# Designing an antibody Fv against CHCHD7

Our target is coiled-coil-helix-coiled-coil-helix domain-containing protein 7, from Endopterygota: MPKNYEAEKNNPCLKEQELSYKCLSKNNFDHGKCELYYANYNNCKEFWNKVRADRRANGIFPYLPDVADRESIKAEYMKTKPT

We start from this Fv, with heavy (HC) and light (LC) chains each numbered sequentially: VH: QVQLVQSGAEVKKPGASVKVSCKASGYTFTDYTINWVRQATGQGLEWMGWMNPENGNTGYAQKFQGRVTMTRNTSISTAYMELSSLRSEDTAVYYCARLPLTFYSYDDIQFVVWGQGTTVTVSS VL: QSVLTQPPSVSAAPGQKVTISCSGSSSNIGYLDVYWYQQLPGTAPKLLIYSSDLRLSGIPDRFSGSKSGTSATLGITGLQTGDEADYYCGTTEKSPNDLVVFGGGTKLTVL

The predicted pose of the binder on its target:
Amino acid sequence: MPKNYEAEKNNPCLKEQELSYKCLSKNNFDHGKCELYYANYNNCKEFWNKVRADRRANGIFPYLPDVADRESIKAEYMKTKPT
Amino acid sequence: QVQLVQSGAEVKKPGASVKVSCKASGYTFTDYTINWVRQATGQGLEWMGWMNPENGNTGYAQKFQGRVTMTRNTSISTAYMELSSLRSEDTAVYYCARLPLTFYSYDDIQFVVWGQGTTVTVSS
Amino acid sequence: QSVLTQPPSVSAAPGQKVTISCSGSSSNIGYLDVYWYQQLPGTAPKLLIYSSDLRLSGIPDRFSGSKSGTSATLGITGLQTGDEADYYCGTTEKSPNDLVVFGGGTKLTVL
Repeated sequence: MPKNYEAEKNNPCLKEQELSYKCLSKNNFDHGKCELYYANYNNCKEFWNKVRADRRANGIFPYLPDVADRESIKAEYMKTKPT
Repeated sequence: QVQLVQSGAEVKKPGASVKVSCKASGYTFTDYTINWVRQATGQGLEWMGWMNPENGNTGYAQKFQGRVTMTRNTSISTAYMELSSLRSEDTAVYYCARLPLTFYSYDDIQFVVWGQGTTVTVSS
Repeated sequence: QSVLTQPPSVSAAPGQKVTISCSGSSSNIGYLDVYWYQQLPGTAPKLLIYSSDLRLSGIPDRFSGSKSGTSATLGITGLQTGDEADYYCGTTEKSPNDLVVFGGGTKLTVL
């Protein structure tokens, strides 16, 4: 199946989600064996939800940055987020 | 076009068994788990289990342990669910489905699909 | 009792907004994605929302999802009579014996 650009456009954590579900499928959906993948996926979602919330609060559209802008925005946030 | 087509309606007596088939088309059958979900009239959805067609591995909901068997025949892209020791409470529509919660790969989320359902009636 | 709790019914007039809640726990909604399904009378369920807040391709933007803590919400604005259906939330549970769980369903009536 070709990669779905629309999914990538709307889901900044697509790769992290795919890795988590791949782990689940490989391990017969034993969630305990895939906790690090869940954590990575959830951390990704929390990060981009924070980015969306900040951009909404400041009137910066689109609230979810376009695919092409995501690396630079992530880099900028990492400068200002000590933890 | 991704499809799951199920076998026809069944009428059974208490104590019998039923085996429902689910034929997949439009995708590589072994790439995705098949889930079985049932729904009694006017009731909610009840997950029964998953089956991985690649290796035949299964996971069953505790309520159905010991009564349900989920299998497949990869040469004809068909999944099966067999429920034994039927009771009147087992009267329901039985669905096979590719559910997003058990996806192997996320690229195919738009191909979440349910079979049309198979009505199983258990009556004396 | 259902692992995920939904109100049994909600109603609102055409053009109005309604929300449908789905309450779970840290072992399911608090940890993993929530999915929302629409079931029109006499049909199989249809996926609306995946990954808690993403619409499936072709679903109007008046449908929205969100998740906070151990609860999720489906929002529907601009209600239409064609939205009358049963709505189910779904997710996974950490228990290996009951991996996929659904809410009890919410019947939406458009009055």

Nothing here is measured at the bench: both the structures and the binding effects are computed predictions.

## The heavy-chain loops, CDR-L1 and CDR-L3

First, HC Thr33Gln versus the running best, our starting design: predicted binding is weaker. The CDR-H1 threonine rests against target Phe29, while the glutamine mutant cannot be placed reliably. A longer polar side chain may be a poor partner for that aromatic ring.

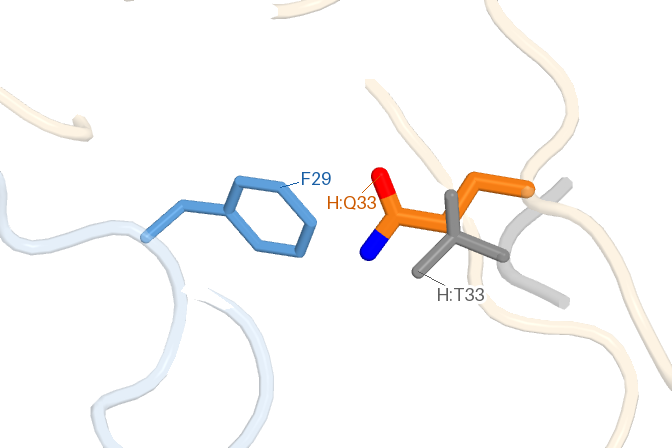
HC Thr33Gln beside target Phe29, with the old side chain gray, the new one orange and target residues blue. Each close-up shows one of several predicted models, with close polar atoms joined by dashes; the discussion ignores those that don't recur across predictions.

For HC Asp107Tyr with LC Leu99Met, predicted affinity is compromised. The CDR-H3 aspartate only grazes target Lys3 and Asn4, whereas the CDR-L3 leucine lies against target Phe29 and His31. The new geometry is uncertain, and we cannot apportion the blame.

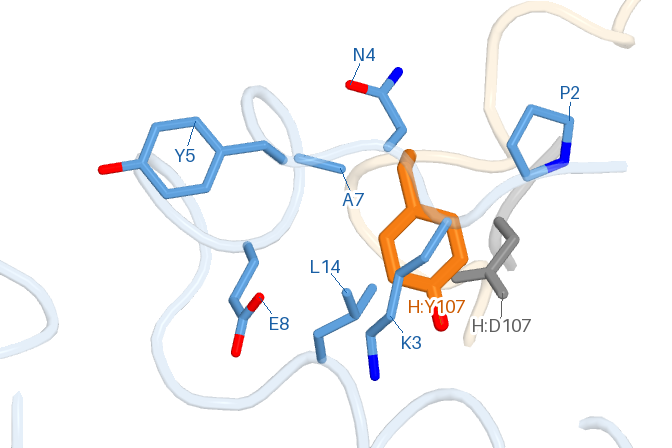
HC Asp107Tyr, overlaid on the earlier pose, near target Lys3 and Asn4.

When you put LC Leu99Pro into the binder, computed affinity falls. No dependable pose shows what becomes of the contacts with target Phe29 and His31, but proline has less reach than leucine and may distort the loop.

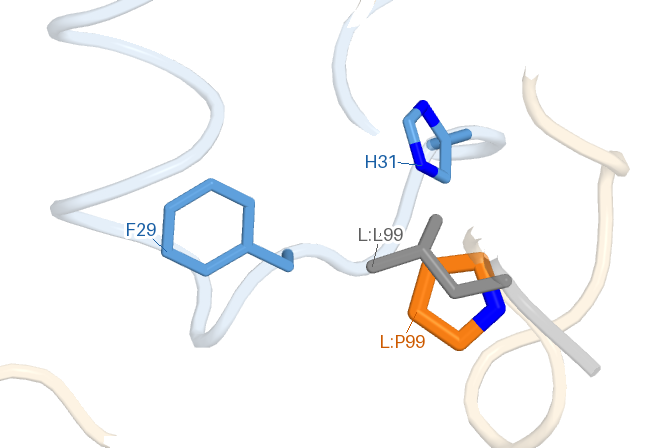
LC Leu99Pro with target Phe29 and His31.

HC Phe111Arg is predicted to make the binder neither tighter nor looser. This CDR-H3 phenylalanine has no lasting contact with the target, which may explain the tolerance, although the mutant's pose is uncertain. We keep phenylalanine.

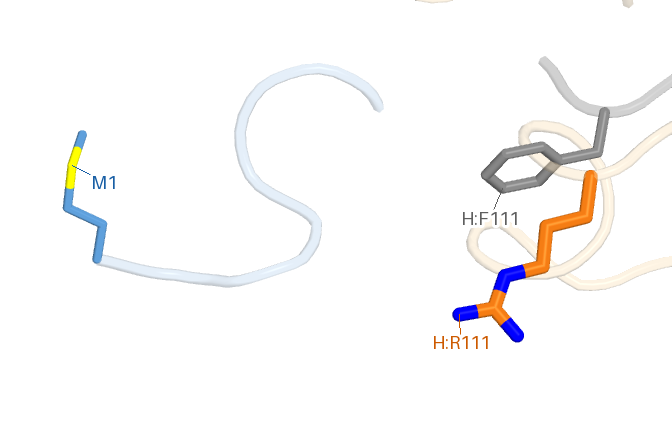
HC Phe111Arg with target Met1.

Next door, the expected effect of HC Gln110Tyr is weaker binding. The glutamine also lacks a consistent target partner, and the tyrosine cannot be located with confidence, so contacts don't explain this one.

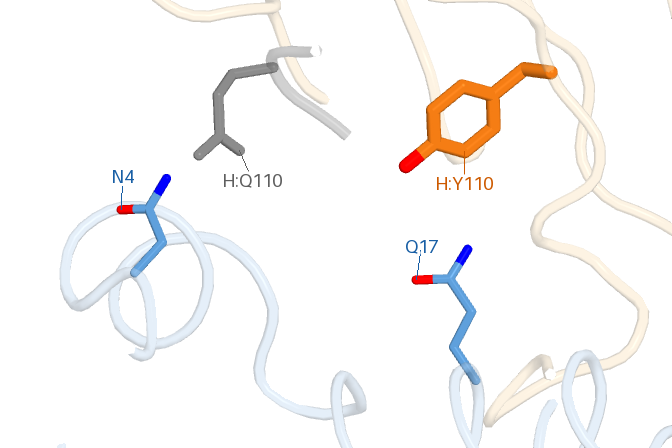
HC Gln110Tyr, overlaid on the earlier pose, with target Asn4 and Gln17.

Now take LC Leu32Tyr with LC Leu99Pro: modelled affinity worsens. LC Leu32, in CDR-L1, sits against target His31 and Tyr38, and the mutant gives no trustworthy structure. Since the proline is unfavorable alone, we learn little about the tyrosine.

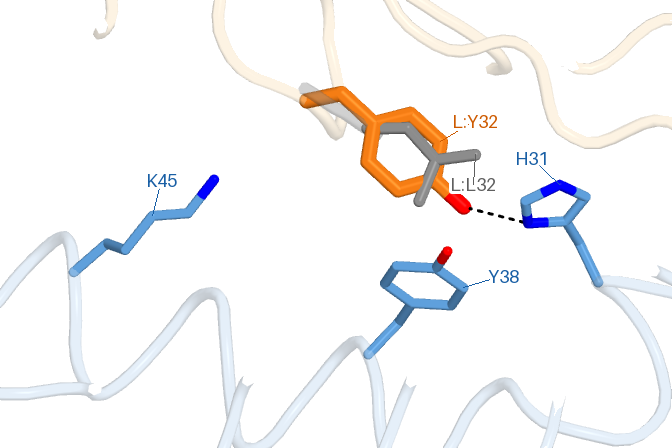
LC Leu32Tyr with target His31, Tyr38 and Lys45.

HC Asn52Asp plus LC Glu93Leu versus the running best: weaker, by prediction. The CDR-H2 asparagine just brushes target Ser25, and the CDR-L3 glutamate has a backbone hydrogen bond with target His31. The new contacts are unresolved, and neither substitution is tested alone.

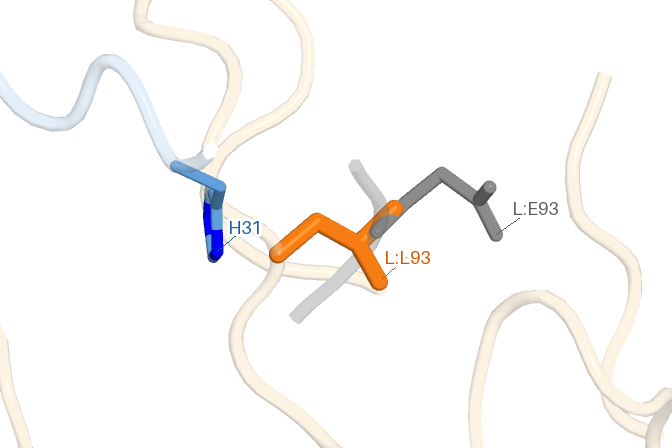
LC Glu93Leu, overlaid on the earlier pose, beside target His31.

## Around target Lys45, Gln17 and Tyr21

For LC Ser52Asp, predicted affinity is improved. In CDR-L2, the serine scarcely reaches target Lys45, but aspartate forms a salt bridge with it. HC Asp107 also settles against target Lys3. Giving the lysine an opposite charge plausibly explains the gain, and this mutant becomes the running best.

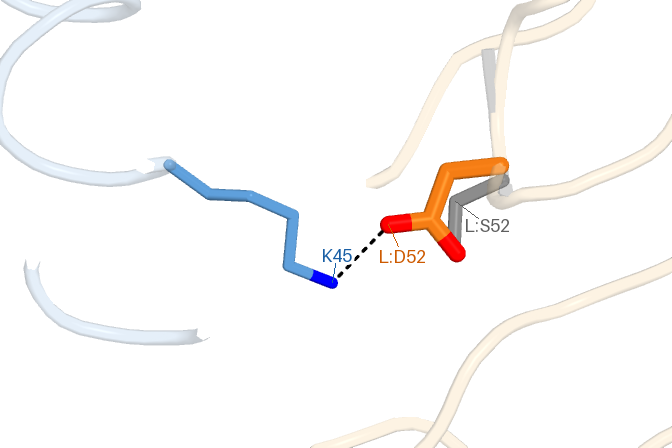
LC Ser52Asp beside target Lys45.

When you add HC Leu101Ile and HC Tyr106Phe, both in CDR-H3, computed affinity rises. HC residue 101 switches from target Phe29 to Tyr21. HC residue 106 leaves target Ala7 and Leu14 to lie against target Gln17 and Tyr21, with a backbone hydrogen bond to target Glu18.

Elsewhere, HC Thr102 picks up target Phe29, LC Leu32 meets target Tyr41, and LC Gly30 gains a backbone hydrogen bond with target Tyr38. The loop appears to seat itself better, though we can't credit either substitution alone. We carry both forward.

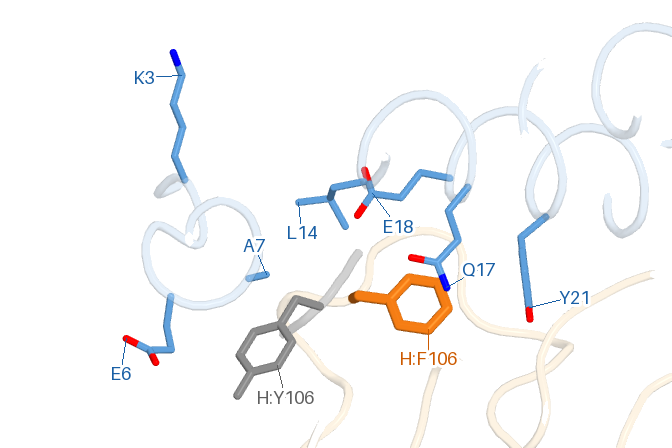
HC Tyr106Phe with target Ala7, Leu14, Gln17, Glu18 and Tyr21.

LC Leu99Ile is predicted to make a looser binder than this new running best. Both isomers touch target Phe29, but the mutant loses the backbone hydrogen bond between LC Ser95 and target His31. Branching closer to the backbone may nudge CDR-L3, which seems to favor leucine's particular shape.

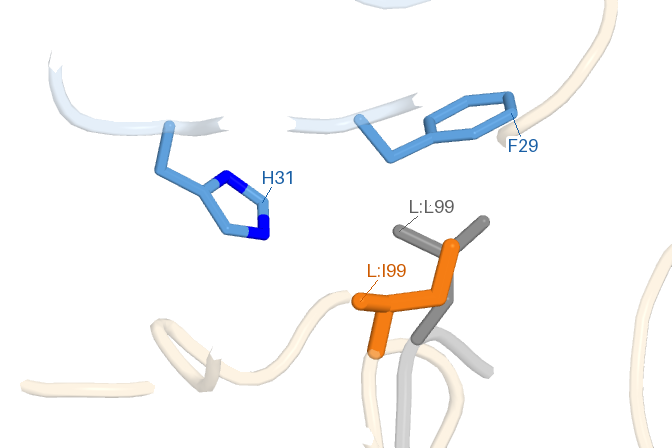
LC Leu99Ile with target Phe29 and His31.

The expected effect of LC Ser51Phe is weaker binding. This CDR-L2 position trades a hydrogen bond to target Gln17 for packing against target Gln17 and Tyr21. Meanwhile, HC Phe106 gains target Leu14 and HC Thr102 loses target Phe29. Apparently the added bulk doesn't repay the lost interactions.

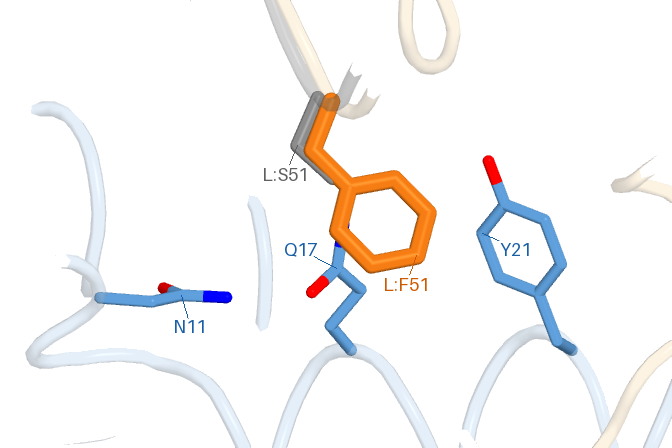
LC Ser51Phe with target Asn11, Gln17 and Tyr21.

Now take LC Asp33Tyr: modelled affinity worsens sharply. This CDR-L1 aspartate hydrogen-bonds to target Gln17, Tyr21 and Tyr41, nestles against both tyrosines, and forms a salt bridge with target Lys45. The mutant has no reliable pose, and a large neutral ring probably cannot sustain that polar network.

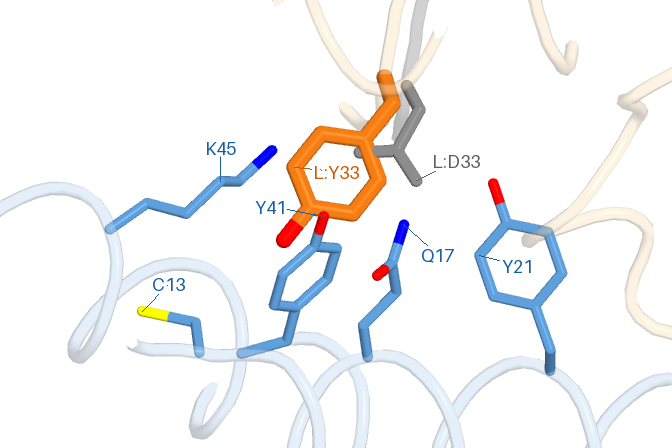
LC Asp33Tyr, overlaid on the earlier pose, with target Gln17, Tyr21, Tyr41 and Lys45.

HC Phe106Asn versus the running best: predicted binding is weaker. Asparagine hydrogen-bonds to target Gln17, but gives up the ring's packing with target Gln17 and Tyr21 and the backbone bond to target Glu18. LC Gly30 also loses its bond to target Tyr38. Here, aromatic surface seems worth more than a new polar contact.

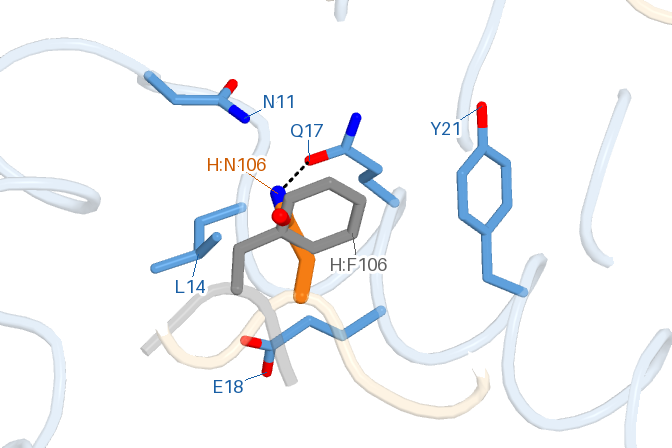
HC Phe106Asn with target Gln17, Glu18 and Tyr21.

## Around target Lys22, Phe29 and Tyr38

For HC Tyr104Leu with LC Gly30Leu, predicted affinity is severely compromised. The CDR-H3 tyrosine leans on target Lys22, and the CDR-L1 glycine has that backbone bond with target Tyr38. The mutant's arrangement is uncertain. Losing the ring, constraining the glycine's backbone, or both could be responsible.

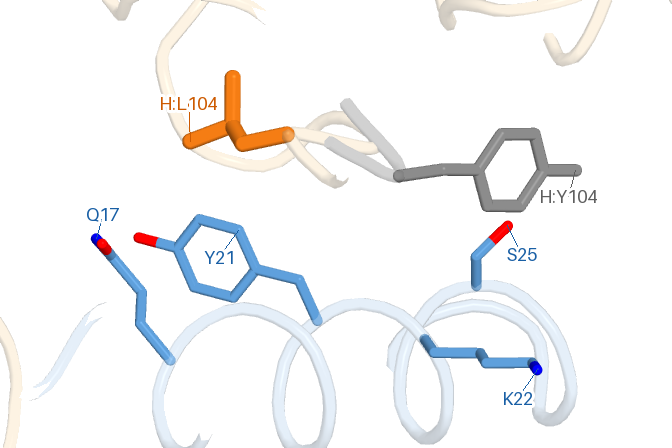
HC Tyr104Leu with target Tyr21, Lys22 and Ser25.

When you put HC Trp50Asp into CDR-H2, computed affinity falls steeply. Tryptophan covers target Asn28 and Phe29, while the aspartate mutant finds no convincing placement. A small, charged group is presumably a poor replacement for a broad ring beside a hydrophobic residue.

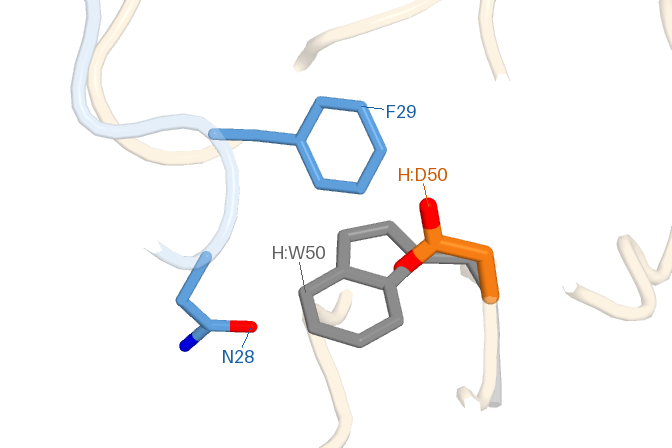
HC Trp50Asp with target Asn28 and Phe29.

LC Tyr31Asp with LC Asp53Thr is predicted to make a looser binder. In CDR-L1, the tyrosine contacts target His31 and Tyr38 and hydrogen-bonds to the histidine; its replacement has only a backbone bond to target Asn42. In CDR-L2, threonine loses a glancing contact with target Arg52.

HC Thr33 gains target Phe29, but LC Gly30, Leu32 and Glu93 lose their links to target Tyr38, Tyr41 and His31, respectively. The light chain's fit seems broadly disturbed, though we cannot separate the two substitutions.

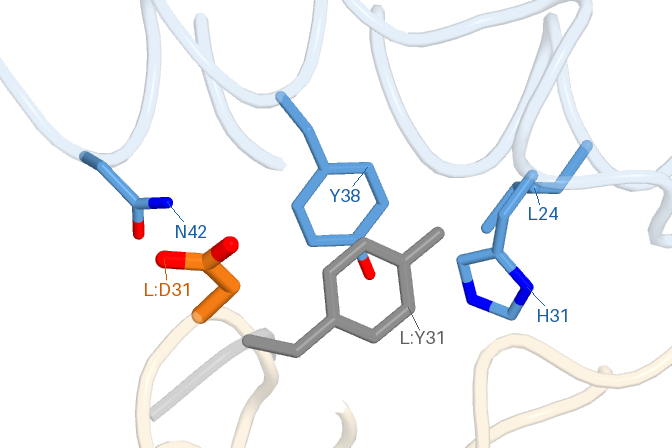
LC Tyr31Asp with target His31, Tyr38 and Asn42.

The expected effect of LC Asp33Pro is much weaker binding. We have no secure pose, but proline lacks the carboxylate that engages target Gln17, Tyr21, Tyr41 and Lys45. That replacements as different as tyrosine and proline both cost so much suggests the aspartate's own chemistry matters.

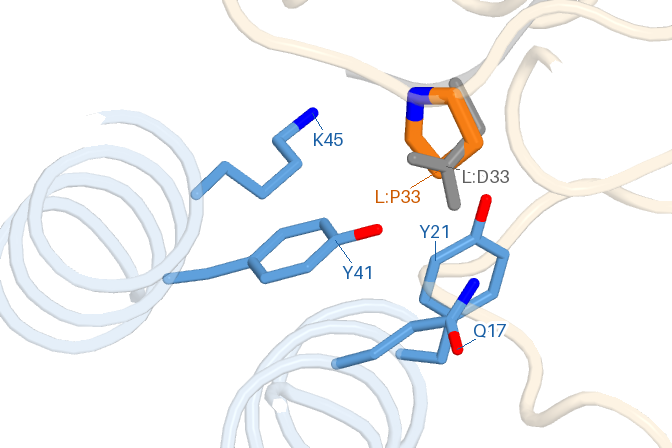
LC Asp33Pro, overlaid on the earlier pose, with target Gln17, Tyr21, Tyr41 and Lys45.

Now take HC Thr33Phe: modelled affinity improves. In the running best, this threonine has no persistent target contact, whereas phenylalanine reaches target Ser25 and Phe29. HC Ile101 loses target Tyr21, LC Gly30 loses its bond to target Tyr38, and LC Lys94 loses a salt bridge to target Glu35. The ring seems to outweigh those losses, supplying nonpolar surface that glutamine would not. We keep it.

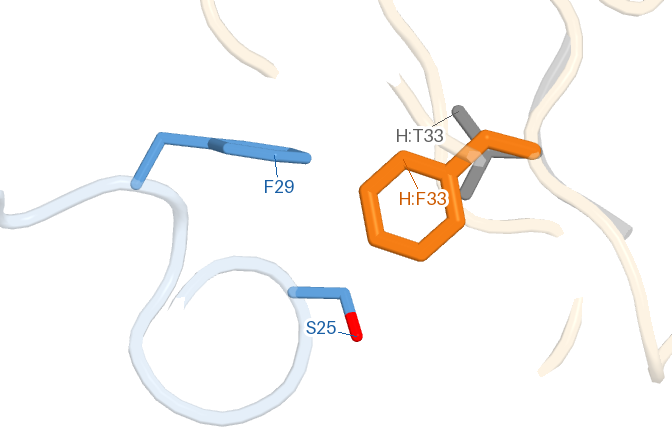
HC Thr33Phe with target Ser25 and Phe29.

## The interface as a whole

The best design overall combines HC Thr33Phe, HC Leu101Ile, HC Tyr106Phe and LC Ser52Asp. It is predicted to bind far better than the start, with a confidently modelled interface.

Here is its sequence: VH: QVQLVQSGAEVKKPGASVKVSCKASGYTFTDYFINWVRQATGQGLEWMGWMNPENGNTGYAQKFQGRVTMTRNTSISTAYMELSSLRSEDTAVYYCARLPITFYSFDDIQFVVWGQGTTVTVSS VL: QSVLTQPPSVSAAPGQKVTISCSGSSSNIGYLDVYWYQQLPGTAPKLLIYSDDLRLSGIPDRFSGSKSGTSATLGITGLQTGDEADYYCGTTEKSPNDLVVFGGGTKLTVL

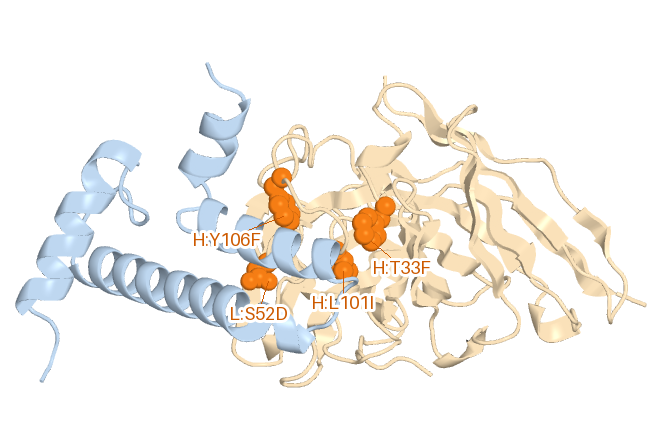
The whole final complex, with the target pale blue, the binder pale orange and side chains that differ from the start as orange spheres.

So what does this target want? Around target Phe29, the predictions favor large nonpolar side chains: HC Phe33, HC Trp50 and LC Leu99. Along the helix bearing target Gln17 and Tyr21, they favor HC Phe106, introduced together with HC Ile101. They also support keeping HC Tyr104 by target Lys22 and LC Tyr31 by target His31 and Tyr38, although that evidence comes from paired substitutions.

At the polar patch, they favor compact partners: LC Asp33 and LC Asp52 for target Lys45, and LC Ser51 for target Gln17. They argue against bulky rings at LC 33 or 51, proline at LC 33 or 99, and even isoleucine at LC 99. They likewise disfavor tyrosine at HC 110, and polar side chains in place of the rings at HC 33, 50 and 106.